# A nanobody against the helical face of a TetR family regulator

The nanobody covers a largely helical surface on a TetR family transcriptional regulator from Microbacteriaceae, where nonpolar side chains lie among polar and charged ones. The structures and binding effects described here, however believable, are computed rather than measured.

Target sequence: MSSTSDRATSDRPTGRPRTIDPDAVSLVALRLFDEQGFDAVSMDDVATAAGVSRRSLFRLFPNKAALVWGGLDEFASRFGDALRERPSTESSSVALRAAYRIGATFPDDAVEVTRHRLRVIRANPSLEHVGAATVTSLTDAIVRFVAERDGATPDDLAVSVRAHALAAAASAALTWWALHGDGRPEDVVDRALALLA

Starting nanobody: QVQLVESGGGLVQPGGSLRLSCAASGFDFLFFAMTWVRQAPGKGPEWIATIMFMGITFYADSTKGRFTISRDNAKNTLYLQMTSLKPEDTALYYCARMRRPSTDVDDIEYRGPGTQVTVSS

Predicted complex (target, then binder):
């Protein structure tokens, strides 16, 4: 039996893509949050502004925080793939700089929504606390990567300092880009990490 | 080598519960959106649920309210808690690593061999 050999192209699985573009909805929502304040905008306001039903909106985004934090998954998957692919001969700093650049390389049609997302996160401290556990998990993964590359342990002072400094610099660079930058986010991140070299 | 290995399937009566597990290895599990898909005999694959890097979850309408996806990043393990099982839930269930974060099964990059769930009297 070889079901794959019987088809020139794979059939699409059940659960086909929706007719509503989640990125378009996110952009509308994030623009409202940026313009009017995160706490002042309800999910109903988002549904109205995006021209979608409440039901469709909640199917895409279970709450307001999901509208804000969802974009980090795209960064994370690009970053994780890039780290896995870095040559084992690269130092941890070189590998992380390359991975951060790749992670921050958003498609052209996602740059505007990413700018709004980062501006909203910066302006709303309560949102920073929502993602704290995940940021901790990301930082711990970077610590383990640095330790492995440097032949050290995760609790080594130099490992901890290097990992936290690189992560903080990347975050600061993306925030700076969102507030002040004209160009591509990956270029700003790359320049920022070069400052720590 | 990316490996995804499902377990926890079996025979269960209607109204029963099962918890499926998916052990992941060969990649940094934390960084990837993970998905459960099922395939009943003679049917195409059906997307069930996705869990994102940030822990945000999405569910197909057919299983919403009955199934709960979760992940344990420390154990590199994905879970599907299934309750109120129905005969139409009978299928091969497999976990998948997504090429990019999405609920679109066309974005599946790797999948496991699956674990059989049979709901029958």
């Amino acid at each position: 039996m070889s079901s794959t050999s019987d088809r020139a192209t794979s059939d699409r699985p059940t659960g086909r893509p929706r007719t509503i573009d989640p990125d378009a909805v996110s952009l509308v929502a994030l623009r409202l949050f940026d313009e009017q304040g995160f706490d002042a905008v309800s999910m109903d306001d988002v549904a109205t502004a995006a021209g979608v039903s409440r039901r469709s909106l909640f199917r895409l985004f279970p709450n307001k925080a999901a509208l804000v934090w969802g974009g980090l998954d795209e960064f994370a998957s690009r970053f994780g793939d890039a780290l896995r692919e870095r040559p084992s001969t690269e130092s941890s700093s070189v590998a992380l700089r390359a991975a951060y650049r790749i992670g921050a390389t958003f498609p052209d049609d996602a740059v505007e929504v990413t700018r709004h997302r980062l501006r909203v996160i910066r302006a709303n401290p309560s949102l920073e606390h929502v993602g704290a556990a995940t940021v901790t998990s990301l930082t711990d993964a970077i610590v383990r990567f640095v330790a492995e590359r440097d032949g050290a342990t995760p609790d080594d002072l130099a490992v901890s300092v290097r990992a936290h400094a690189l992560a903080a610099a990347a975050s600061a660079a993306l925030t700076w880009w969102a507030l002040h930058g004209d160009g591509r986010p990956e270029d700003v991140v790359d320049r920022a990490l070069a400052l720590l070299a | 080598q990316v490996q995804l290995v499902e377990s926890g399937g079996g025979l269960v009566q209607p109204g029963g519960s099962l918890r499926l597990s998916c052990a992941a290895s060969g990649f940094d599990f934390l960084f990837f959106a993970m998905t459960w898909v099922r395939q009943a005999p003679g049917k195409g694959p059906e997307w069930i649920a996705t869990i994102m890097f940030m822990g945000i979850t999405f569910y197909a309408d057919s299983t919403k309210g009955r199934f709960t996806i979760s992940r344990d990043n420390a154990k590199n393990t994905l879970y599907l808690q299934m309750t109120s099982l129905k005969p139409e839930d009978t299928a091969l269930y497999y976990c998948a690593r997504m090429r990019r974060p999405s609920t679109d099964v066309d974005d599946i990059e790797y999948r496991g061999p699956g674990t059989q769930v049979t709901v029958s009297s």

Numbering runs sequentially along each chain, without an antibody scheme. All mutations are in the binder, and each trial is compared with the running best, initially the starting nanobody.

## Trial 1: F31→D, F53→R

With F31→D and F53→R, the modelled interface deteriorates sharply. F31 in CDR1 normally lies against target A76, F79, G80 and L138, and F53 in CDR2 against target D73, A76 and T134. The variant cannot be placed reliably, probably because this mostly nonpolar patch resists burying charges.

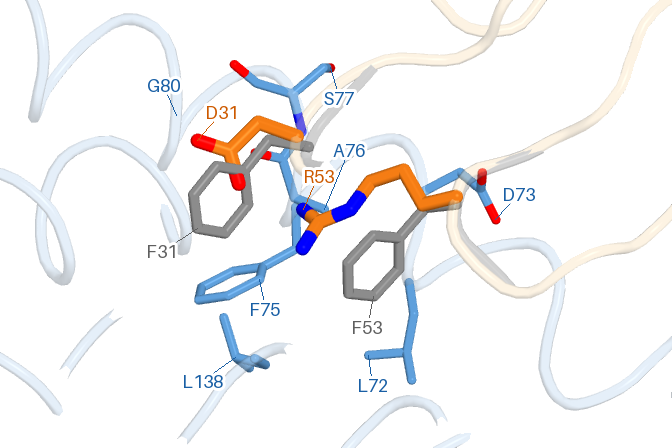
F31→D and F53→R on the earlier pose, with old side chains gray, new ones orange, and target residues including A76 and L138 blue. These views use one predicted model apiece and draw its polar contacts as dashes; the discussion ignores those that don't recur across predictions.

## Trial 2: F32→H, T103→D

F32→H with T103→D is predicted to stabilize the complex, and both carry forward. H32 keeps the contact with target S77 and replaces packing on target D81 with a hydrogen bond, which should suit a carboxylate. In CDR3, previously unengaged position 103 now forms a salt bridge with target R59. The pose shifts, and either mutation could be responsible.

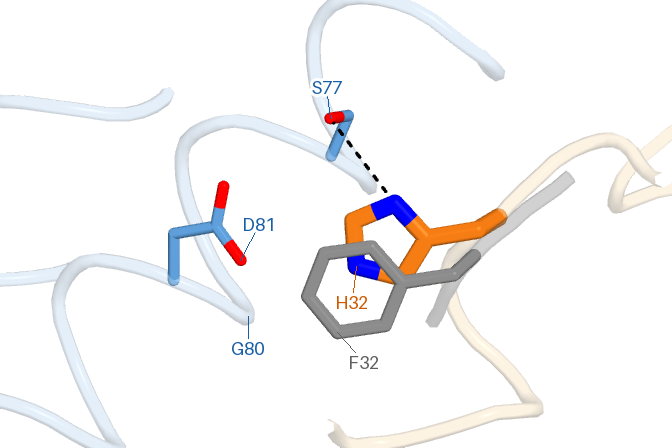
F32→H beside target S77 and D81.

## Trial 3: L30→F, M54→F

L30→F with M54→F is far inferior by the score. L30 had touched target S137, while M54 fitted against target W69, L72, G131 and T134. A rigid ring may not fit where methionine bends, but no dependable pose emerges to check this.

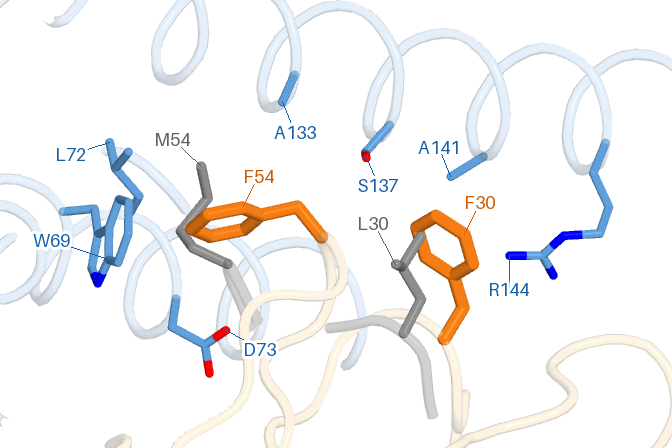
L30→F and M54→F near target W69, L72 and S137.

## Trial 4: F31→V, M54→L

The predicted effect of F31→V and M54→L is strongly negative, and the binder's placement is uncertain. Valine probably cannot span target A76, F79 and L138 as F31 does, and branched leucine may sit poorly against target W69.

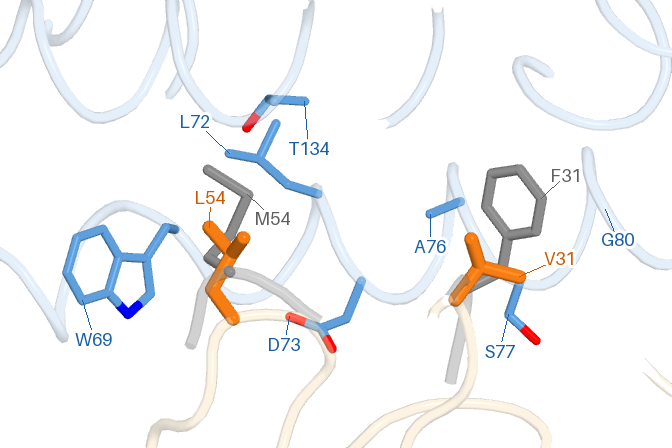
F31→V and M54→L near target W69, A76 and T134.

## Trial 5: F53→L, D103→W

F53→L with D103→W is computed to be highly unfavorable. L53 still touches target D73 and A76 but loses target L72 and T134, along with its backbone hydrogen bond. W103 trades the salt bridge for packing on target L60, F61, P62 and A66, which apparently cannot offset the losses.

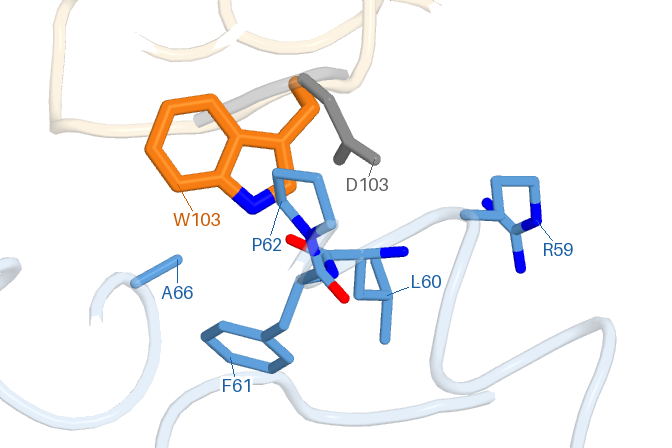
D103→W near target R59, L60 and P62, with the old binder laid onto the new pose.

## Trial 6: F53→D, T57→L

F53→D and T57→L are predicted to destabilize the complex severely, leaving no convincing pose. T57 only grazed target P62, so suspicion falls on position 53, where a carboxylate would replace a well-packed ring beside the target's acidic D73.

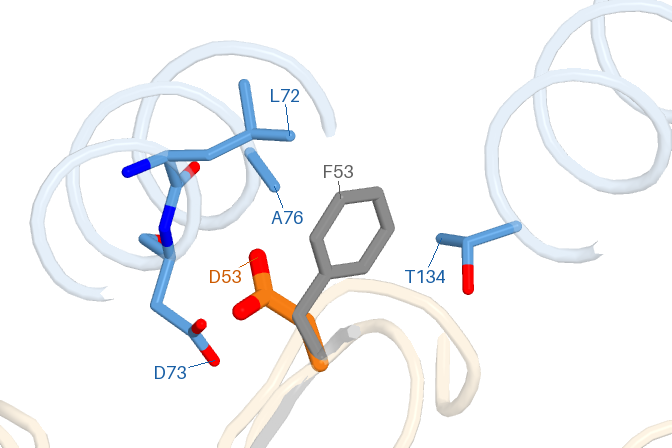
F53→D on the earlier pose, near target L72, D73 and T134.

## Trial 7: L30→F, D103→G

The modelled interface improves with L30→F and D103→G, making this the running best. F30 reaches beyond target S137 to nonpolar L138 and A141 on the same helix. G103 gives up the salt bridge with target R59 for a hydrogen bond between their backbones. Since L30→F is accommodated here, M54→F looks the likelier culprit in trial 3.

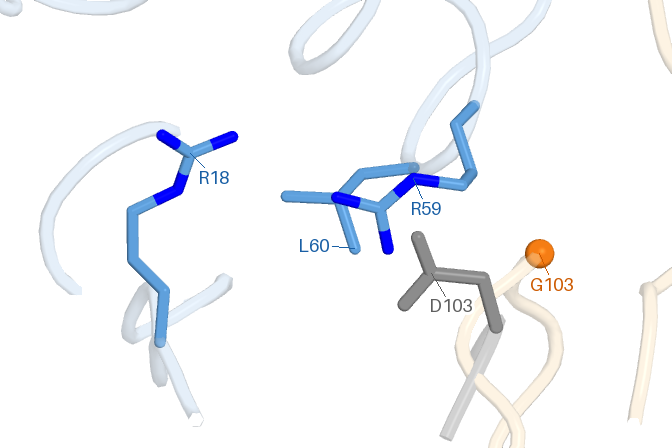
D103→G beside target R59 and L60.

## Trial 8: F29→V, F58→Y

F29→V with F58→Y is superior by the score, and both are kept. Position 29 makes no lasting target contact before or after, and Y58 rests on target P62 as the phenylalanine did. These contacts do not explain the gain, although the shifted pose also brings binder M52 onto target P62.

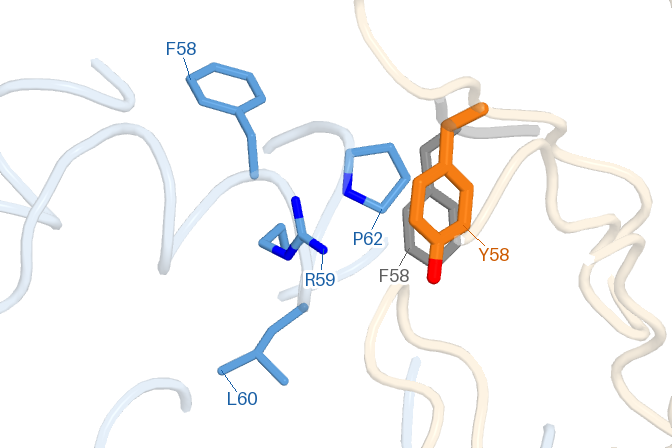
Binder F58→Y near target L60 and P62.

## Trial 9: G26→D, F53→K

For G26→D with F53→K, the predicted effect is heavily negative. The G26 backbone had hydrogen-bonded to target R84, and F53 had covered target L72, D73, A76, T134 and L138. The variant has no trustworthy pose, but lysine seems a poor substitute for that broad ring.

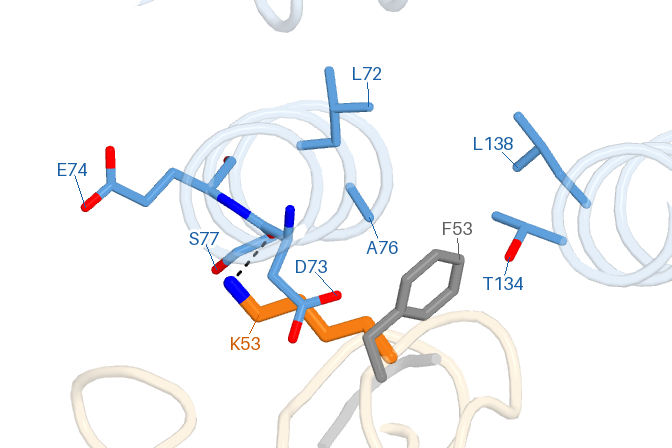
F53→K near target D73, A76 and L138.

## Trial 10: H32→F, Y58→L

H32→F with Y58→L is computed to be unfavorable. F32 touches target S77 and D81 but cannot make histidine's hydrogen bonds to them, and position 58 moves from target P62 to target L60. This fits a polar preference at 32, though both mutations may contribute.

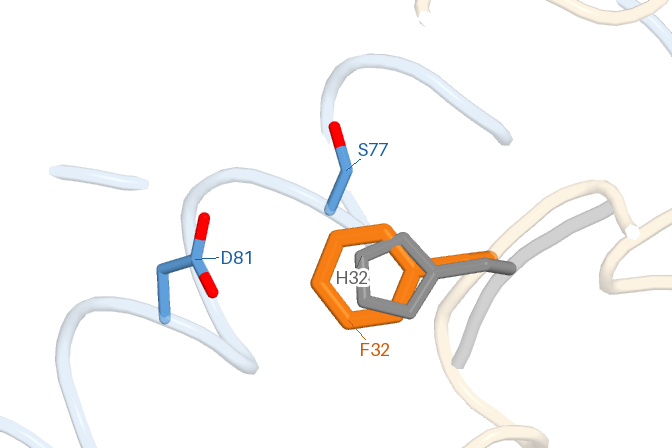
H32→F beside target S77 and D81.

## Trial 11: F30→W, F31→E

After F30→W and F31→E, the modelled interface deteriorates badly and the pose is unresolved. Glutamate would bring charge against target A76 and F79, much like aspartate in trial 1. Tryptophan may also be too bulky beside target L138 and A141.

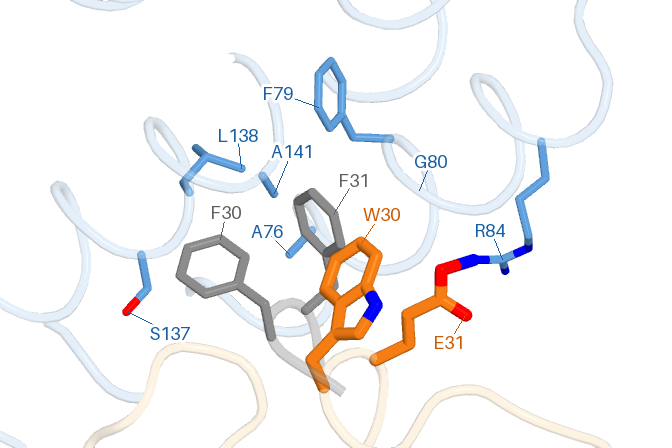
F30→W and F31→E near target F79, L138 and A141.

## Trial 12: F31→L, H32→Q

F31→L and H32→Q are predicted to destabilize the complex. L31 keeps target A76 and gains target A141, but lets go of target F79 and G80. Q32 hydrogen-bonds to target S77 while missing target D81. Similar polarity seems insufficient when the shapes change.

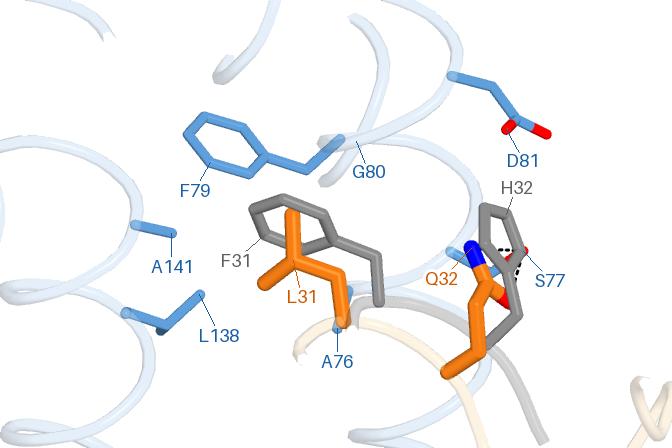
F31→L and H32→Q near target S77, F79 and D81.

## Trial 13: Y58→I, R97→A

By the score, Y58→I with R97→A is markedly inferior. I58 still meets target P62, whereas alanine removes the salt bridge from binder R97 to target D81. That loss is the likelier cause, though binder H32 also loses its hydrogen bond to target S77 as the pose moves.

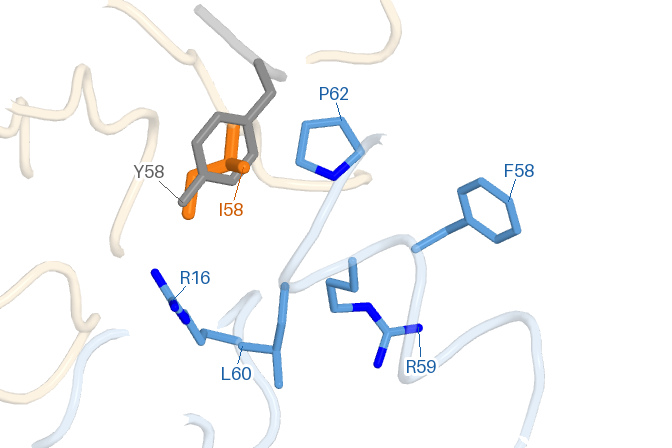
Y58→I near target L60 and P62.

## Trial 14: F30→L, Y58→L

F30→L and Y58→L have a negative predicted effect. L30 retains target S137 but falls short of target L138 and A141, while L58 stays on target P62. The larger ring at 30 looks useful, although Y58→L, shared with trial 10, may carry its own cost.

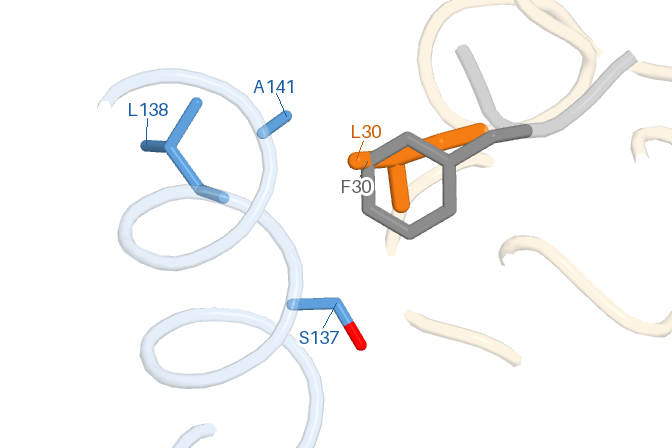
F30→L beside target S137, L138 and A141.

## Trial 15: M52→H, S102→W

The combination of M52→H and S102→W is computed to be unfavorable. H52 gains a hydrogen bond to target D73 but abandons target P62 and A66. W102 spreads over target P22, L60, F61 and G70, while binder G103 loses its bond to the target R59 backbone. The new contacts may simply displace more useful ones.

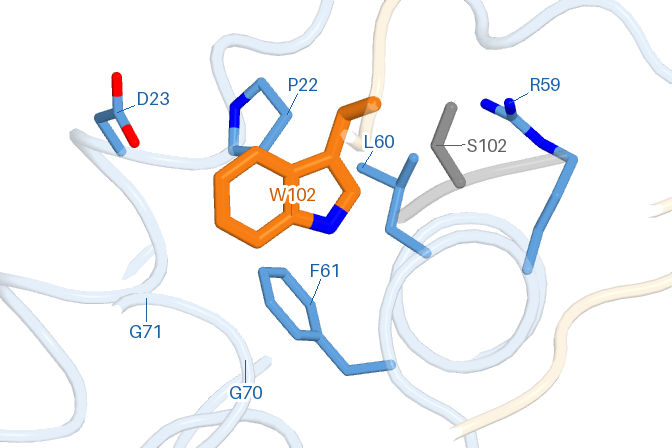
S102→W near target P22, L60 and F61.

## Trial 16: F53→R, Y58→F

F53→R with Y58→F is predicted to destabilize the complex greatly, and no reliable pose is found. Earlier designs accommodated phenylalanine at 58, so arginine at 53 is the probable cause. Nearby target D73 apparently cannot compensate for the lost aromatic packing.

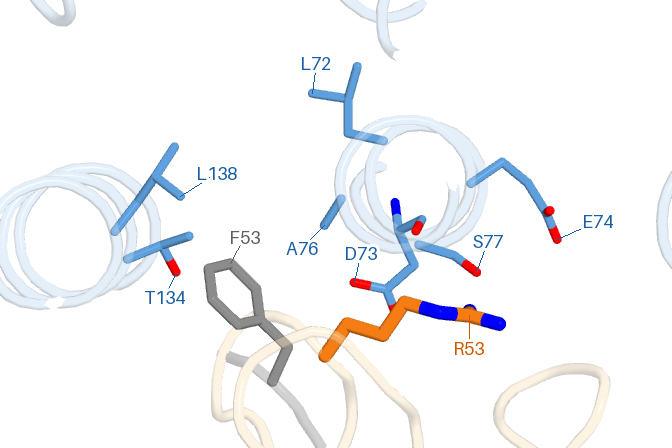
F53→R near target L72, D73 and L138.

## Trial 17: H32→F, P101→Y

With H32→F and P101→Y, the modelled interface deteriorates steeply. F32 again forfeits the hydrogen bonds to target S77 and D81, and position 101 leaves target D73 for target P62. Removing proline may also alter the shape of CDR3.

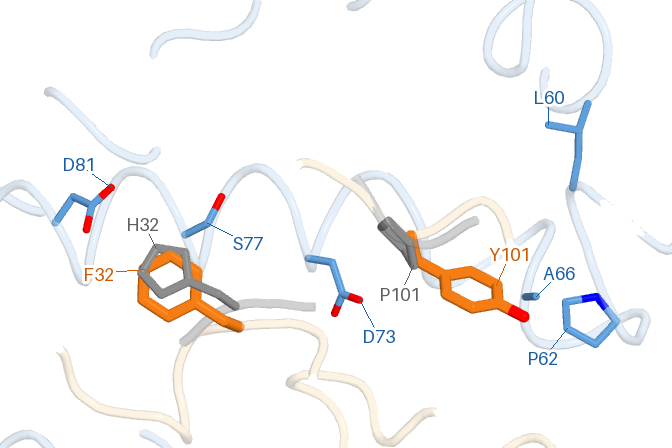
H32→F and P101→Y near target P62, D73 and D81.

## Trial 18: F27→Y, F53→S

F27→Y with F53→S proves far inferior by the score. Position 27 only brushes target R84 with either ring. S53 hydrogen-bonds to target D73 but provides none of phenylalanine's packing, suggesting that a polar bond cannot replace that buried surface.

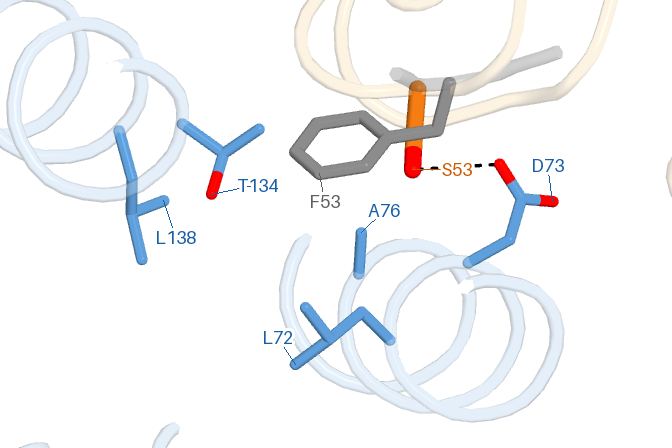
F53→S near target D73, A76 and T134.

## The best design and what this target wants

The overall best comes from trial 8. It carries F29→V, L30→F, F32→H, F58→Y and T103→G, and is far superior to the start by the score, with a confidently predicted interface.

Final nanobody: QVQLVESGGGLVQPGGSLRLSCAASGFDVFFHAMTWVRQAPGKGPEWIATIMFMGITYYADSTKGRFTISRDNAKNTLYLQMTSLKPEDTALYYCARMRRPSGDVDDIEYRGPGTQVTVSS

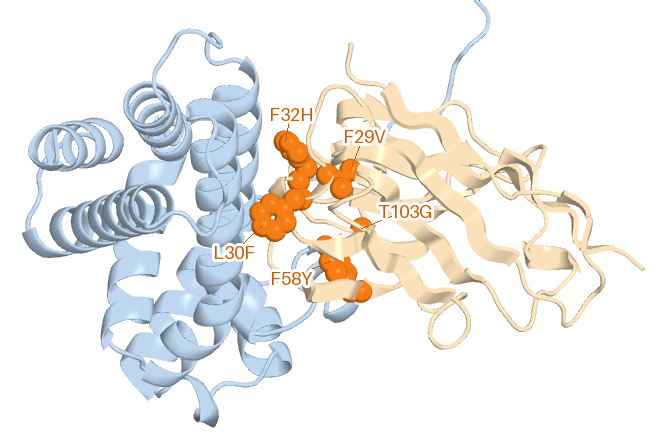
The final complex, with the target pale blue, the binder pale orange and side chains that differ from the start as orange spheres.

The predictions favor an aromatic core of binder F30, F31 and F53 over target L72, A76, F79, L138 and A141, with flexible methionines at binder 52 and 54 alongside. At the polar edge, they favor a hydrogen-bonding histidine at binder 32 facing target S77 and D81, and binder R97 pairing with that aspartate. On the other flank, they favor binder Y58 on target P62, a compact binder P101 against target D73, and a small binder G103 bonding through its backbone to target R59.

The clearest things to avoid are charged or smaller side chains at binder 31 and 53. Variants that remove R97 or put bulky aromatics at binder 101 to 103 are also predicted to bind worse. Because every trial pairs mutations, these preferences for individual positions remain inferences.